A tyrosine in a loop is the most distinctive residue of this site on an Actinomycetes FMN reductase, with two arginines and a glycine-rich loop for company. Every structure here is computed, and every verdict on binding is a prediction drawn from a modeled interface, not a measurement.

The target: MSTAVVVGNPRPASRTLAAATLLAGQLTGTTPDPVVDLATVGAGLLELDDPGTGRLVEQVEQADVVVFACPTYKGTYTGLLKLFLDRFEARPRPALAVPLMLGAGPGHSLAAELTLRPVLAELGFTTVRGLYVLDSQHDDPAAHAAWLEQVRPVVSALHRSGASA

The starting design, an 84-residue minibinder and our first lead: GLKDFVKEVVEIYEKAKKDPSVEDQFFSLVEDAYQKHDFGGEFSEEEQKKIDKVNAKNADQIEKGVPKKEAMDSLVKDFKEAAQ

Backbone model:
Amino acid sequence: MSTAVVVGNPRPASRTLAAATLLAGQLTGTTPDPVVDLATVGAGLLELDDPGTGRLVEQVEQADVVVFACPTYKGTYTGLLKLFLDRFEARPRPALAVPLMLGAGPGHSLAAELTLRPVLAELGFTTVRGLYVLDSQHDDPAAHAAWLEQVRPVVSALHRSGASA
Amino acid sequence: GLKDFVKEVVEIYEKAKKDPSVEDQFFSLVEDAYQKHDFGGEFSEEEQKKIDKVNAKNADQIEKGVPKKEAMDSLVKDFKEAAQ
């Protein structure tokens, strides 16, 4: 089972990227490919017809599972992530989208579920409940445990037993 | 940096004493203030470690059901100490 990671943090190599990569490995047991760190994509995100960004969208669409991750800005996803999401056509998709957001505290704990998940559903992904992780827990696999218990049956149903490698 | 962020946290806390709507949104407003300063790159690695420690304690208190006012008071106290 293949995974992609997309990170909408304005800084490259962020704690958000670390959390998304960790989660992708826990879901599938594989290294994500592609890993799209949007801070490094540059001005092509502002050009709706940019071929380079379009190829990234195509690569991401081919994954079985996509982790879409960003920090929480004003209770919602980042504008940077939205620029990339705006490049997807809204149509039915075979891929499962995992909404992941990081924040400083519990005040925004519903951000991934209530803001990011609906956008991913609109694009036509099958979605799971959003995961909200504290910034301080970005590298703590235990922070995902309760969520993984709820989500793993859905991921397994998507890929059967052969996806457990 | 941390001192400027904590100054804003204290301002939010003082407003919360007078305005129930600010009190209701207290943690979200503090987190928005954090994000603003963090977006500007204002925190050193050492300052970020202090902030993480304070936020982790706050999240744990709330998870364990510490009353909201007590958790608010503790958060402000801890940030003030971190900024000294």

## Positions 28 and 35

What does Ser28Asp + Gln35Leu do on the binder's second helix?

Result: The mutant ranks far worse, with no reliable pose. In the current lead, Ser28 hydrogen-bonds to the backbone of target Gly107, and Gln35 rests against target Tyr73. Either replacement could be responsible.

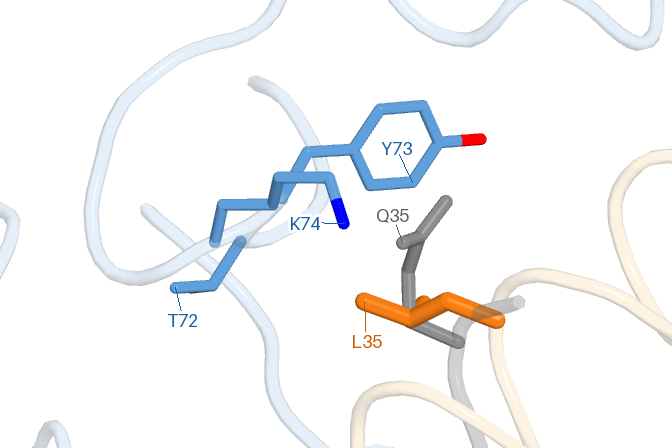
Gln35Leu near target Thr72, Tyr73 and Lys74, with the old side chain gray, the new one orange and target residues blue. The close-ups each come from a single predicted structure, whose polar contacts are dashed; only those that persist from model to model count as bonds in the text.

## Two asparagines

How does Asn55Ser + Asn58Asp fare on the third helix?

Result: It is predicted to bind far worse. Asn55 ordinarily lies against target Ala104, while Asn58 grazes target Pro106. The mutant cannot be placed with confidence, so the cause stays open.

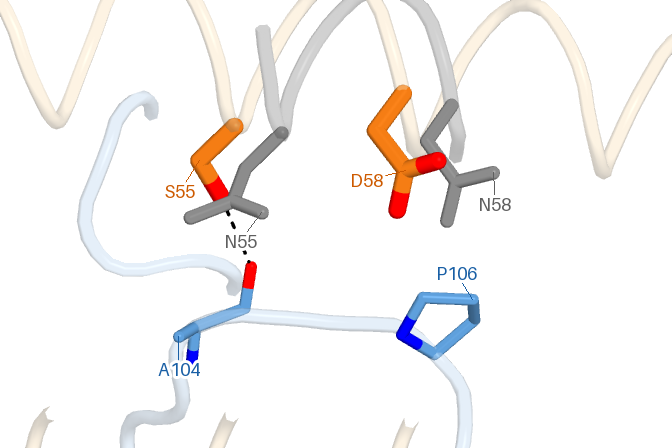
Asn55Ser + Asn58Asp beside target Ala104 and Pro106.

## Positions 31 and 35

What would you expect from Glu31Gln + Gln35Met, both on the second helix?

Result: The pair is expected to hurt badly. Glu31 nestles against target Ala104, Gly105 and Gly107, hydrogen-bonding to the backbone of Gly107 and His108 and to the His108 side chain. Glutamine trades an acceptor oxygen for a donor, which may spoil this fit, but the pose is uncertain and Met35 could contribute.

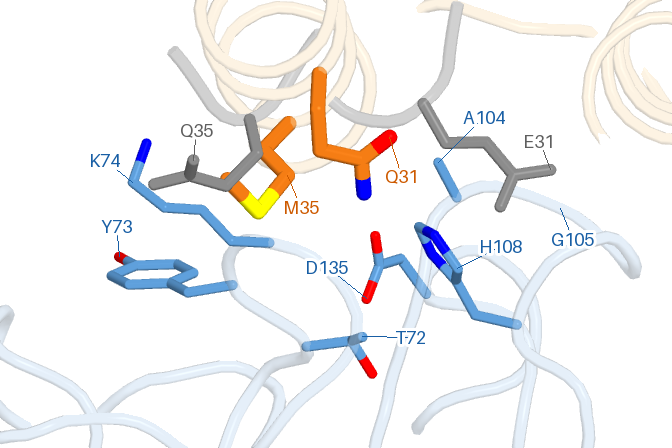
Glu31Gln + Gln35Met among target Tyr73, Ala104 and His108.

## Positions 38 and 41

Does Asp38Glu + Gly41Ile matter, where the second helix runs into a loop?

Result: It ranks worse and yields no dependable pose. Asp38 normally hydrogen-bonds through its backbone to target Arg11, which Gly41 only brushes. Larger side chains might disturb that backbone.

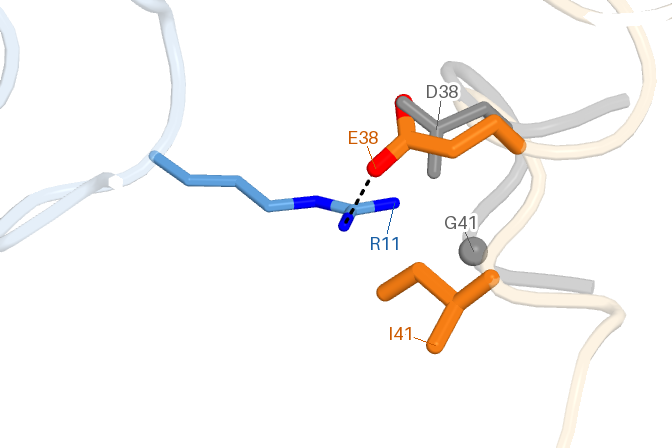
Asp38Glu + Gly41Ile beside target Arg11.

## Leucine at 28

What about Ser28Leu alone?

Result: It is inferior by the score. Leucine still touches target His108 but cannot make serine's hydrogen bond to Gly107, and binder Glu31 loses its hold on target Gly105 and Gly107. New contacts, including a salt bridge from binder Asp32 to target Lys74, apparently do not compensate.

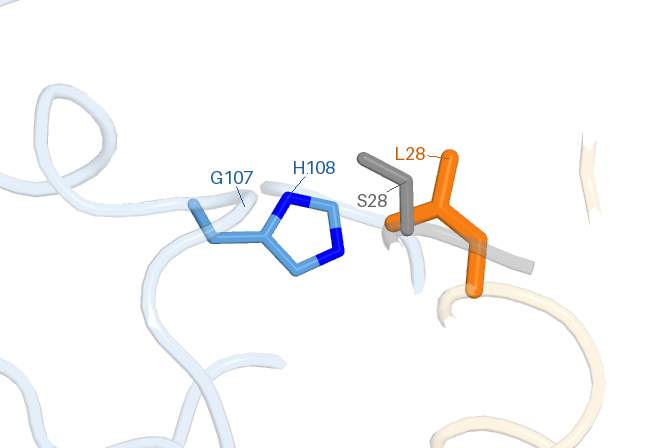
Ser28Leu beside target Gly107 and His108.

## Serine at 31

How does Glu31Ser compare with the current lead?

Result: Predicted binding is far worse, and no trustworthy pose emerges. Serine is polar, but probably too short to reproduce glutamate's bonds to the target loop, and it lacks the charge.

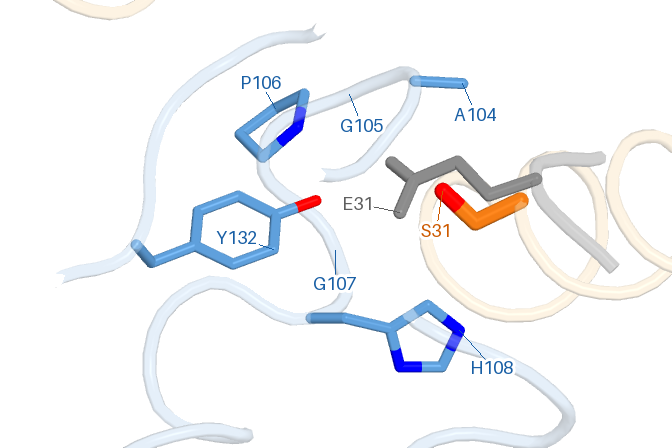
Glu31Ser at the target loop from Ala104 to His108.

## Positions 34 and 52

Where does Tyr34Phe + Asp52Pro land?

Result: It ranks far worse, its placement unresolved. Tyr34 had touched target Ala104, and Asp52 had formed a salt bridge with target Arg15. Proline removes that charge and may distort the third helix, though neither replacement is tested alone.

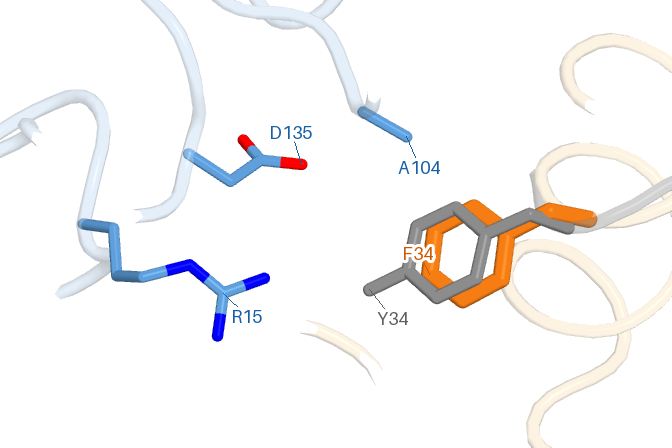
Tyr34Phe near target Arg15, Ala104 and Asp135.

## Positions 31 and 59

What follows from Glu31Gln + Ala59Phe?

Result: It is predicted to be strongly deleterious, with no credible pose. Ala59, on the third helix, normally touches target Leu134. Both mutants containing Gln31 fare poorly, which casts suspicion on glutamine and leaves phenylalanine unjudged.

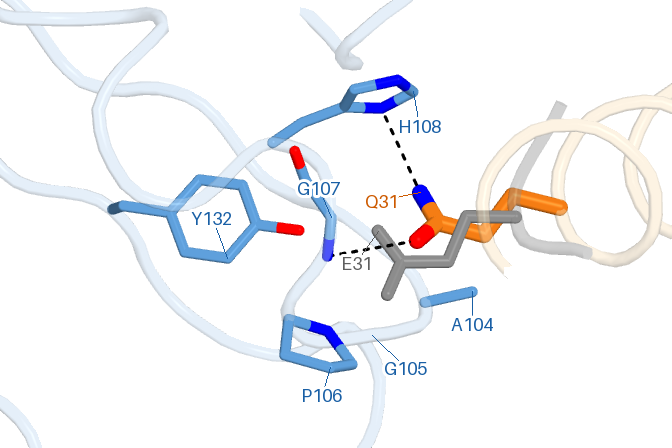
Glu31Gln near target Gly107, His108 and Tyr132.

## Glutamate at 40

What does Gly40Glu do at the end of the second helix?

Result: It is predicted to bind better and becomes the current lead. Glycine skims target Arg11, whereas glutamate makes no lasting target contact; elsewhere, binder Gln35 gains a hydrogen bond to target Lys74. Replacing flexible glycine may steady the helix, but the contacts at 40 do not explain the gain.

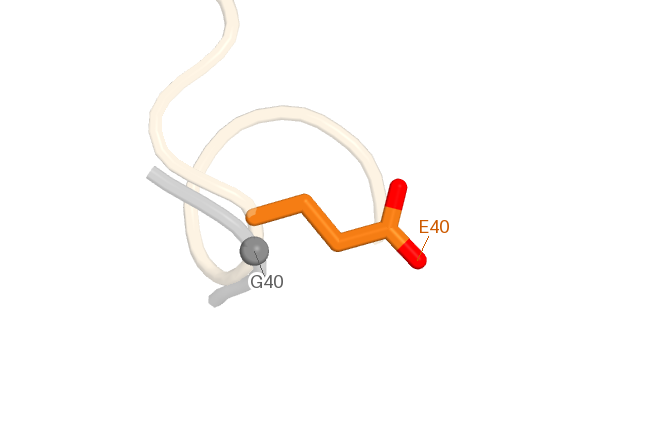
Gly40Glu, with no target residue near enough to draw.

## Positions 31 and 55

With Glu40 in place, how does Glu31Thr + Asn55Asp fare?

Result: It is far inferior by the score and cannot be reliably positioned. In the current lead, Asn55 hydrogen-bonds to the backbone of target Ala104. Aspartate lacks its donor group and threonine lacks glutamate's reach, so either could loosen the grip on this loop.

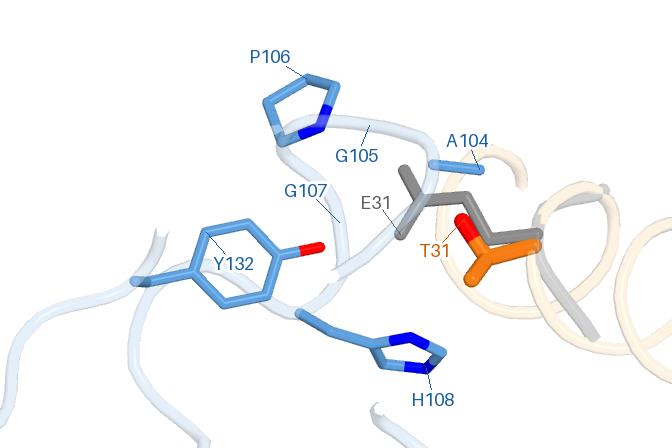
Glu31Thr, laid onto the earlier design's pose, near target Ala104 through His108.

## Arginine at 31

What happens with Glu31Arg?

Result: This mutant ranks far worse, without a convincing pose. Arginine donates hydrogen bonds where glutamate accepts them. Together with the glutamine, serine and threonine mutants, it suggests that the target loop prefers a carboxylate at glutamate's length.

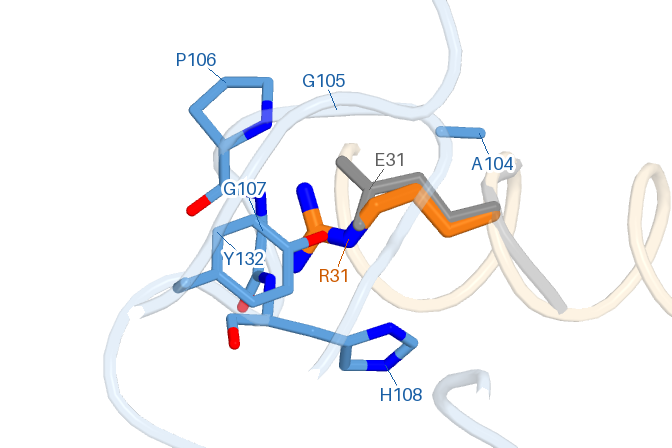
Glu31Arg, laid onto the earlier design's pose, near target Gly107 and His108.

## Positions 35 and 59

What is your guess for Gln35Arg + Ala59Met?

Result: It is predicted to bind far better, and both replacements join Glu40 in the current lead. Arg35 stays against target Tyr73, exchanging the bond to Lys74 for hydrogen bonds to the Thr72 and Leu102 backbones and a salt bridge with Asp135. Where alanine touched only target Leu134, the flexible, nonpolar Met59 also reaches Pro106 and Tyr132. Binder Phe27 and Asn58 settle against target Pro106, while binder Asp32 loses its bond to target His108. This mutant alone cannot divide the credit.

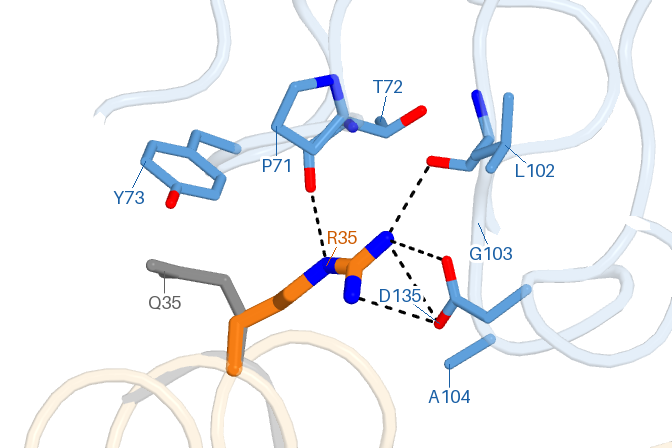
Gln35Arg among target Thr72, Tyr73, Leu102 and Asp135.

## Phenylalanine at 35

How does Arg35Phe compare?

Result: It is expected to hurt. The ring lies against target Tyr73, Gly103 and Ala104 but cannot make the hydrogen bonds of a polar side chain. Binder Asn55 also loses its bond to target Ala104, and binder Met59 slips off target Tyr132, so the cost may extend to the third helix.

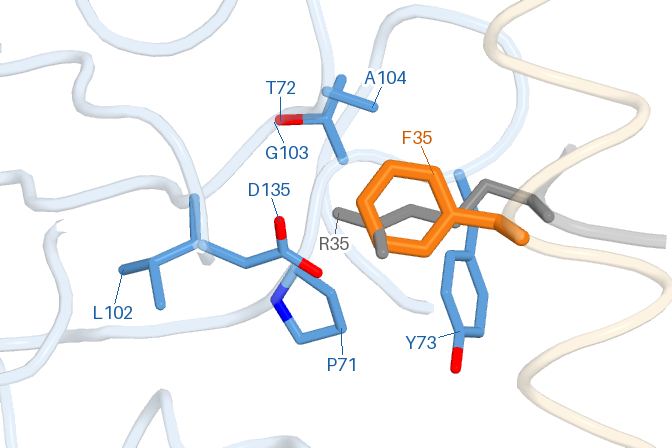
Arg35Phe near target Tyr73, Gly103 and Ala104.

## Two phenylalanines

What does Phe27Asp + Phe39Trp bring to the second helix?

Result: It ranks far worse, and its pose is uncertain. In the current lead, Phe27 covers target Pro106 and Phe39 covers target Pro10. A charge against proline or an oversized ring could each be to blame.

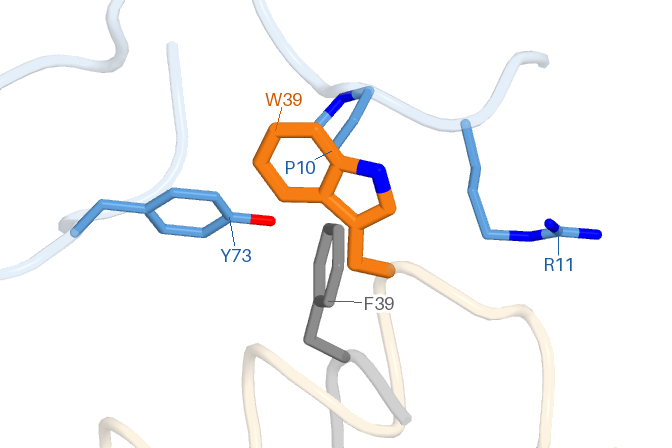
Phe39Trp near target Pro10, Arg11 and Tyr73.

## Glutamine at 35

What if Arg35Gln restores the original residue while Met59 stays?

Result: It is predicted to be about neutral, and the current lead keeps Arg35. Glutamine touches target Tyr73 and regains the bond to Lys74, while binder Asp38 gains a salt bridge with target Arg11. Arginine's elaborate contacts thus appear dispensable, which points to Met59 as the main source of the pair's gain.

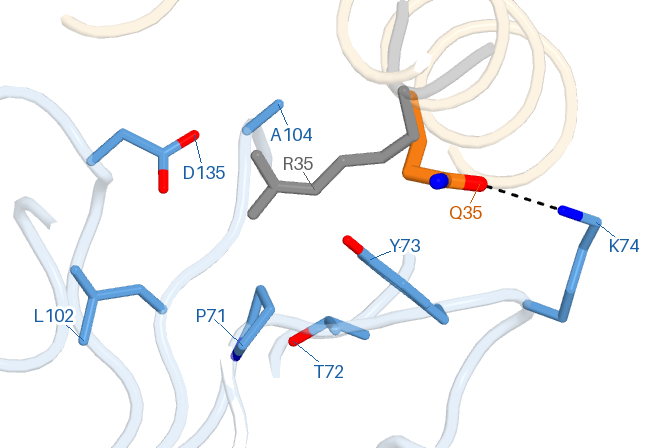
Arg35Gln near target Tyr73, Lys74 and Asp135.

## What the target wants

The best design carries Gln35Arg + Gly40Glu + Ala59Met and ranks far better than the start, with a confidently predicted interface.

Its sequence: GLKDFVKEVVEIYEKAKKDPSVEDQFFSLVEDAYRKHDFEGEFSEEEQKKIDKVNAKNMDQIEKGVPKKEAMDSLVKDFKEAAQ

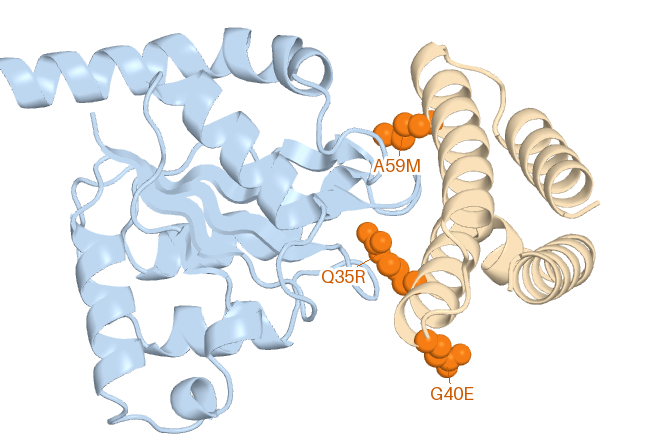
The final complex, with the target pale blue, the binder pale orange and side chains that differ from the start as orange spheres.

The predictions favor a binder that holds the target loop from Ala104 to His108, with glutamate at 31 and a small hydrogen-bonding serine at 28. They favor methionine at 59 against target Pro106, Tyr132 and Leu134, a long polar arginine or glutamine at 35 beside target Tyr73, and glutamate over glycine at 40.

Binder Phe27 and Phe39 on the target's prolines, Asp52 opposite target Arg15, and Asn55 at target Ala104 look worth keeping, although their evidence comes only from paired replacements. The predictions discourage shortening or reversing the charge of Glu31, probably neutralizing it too, and placing bulky nonpolar side chains at 28 or 35.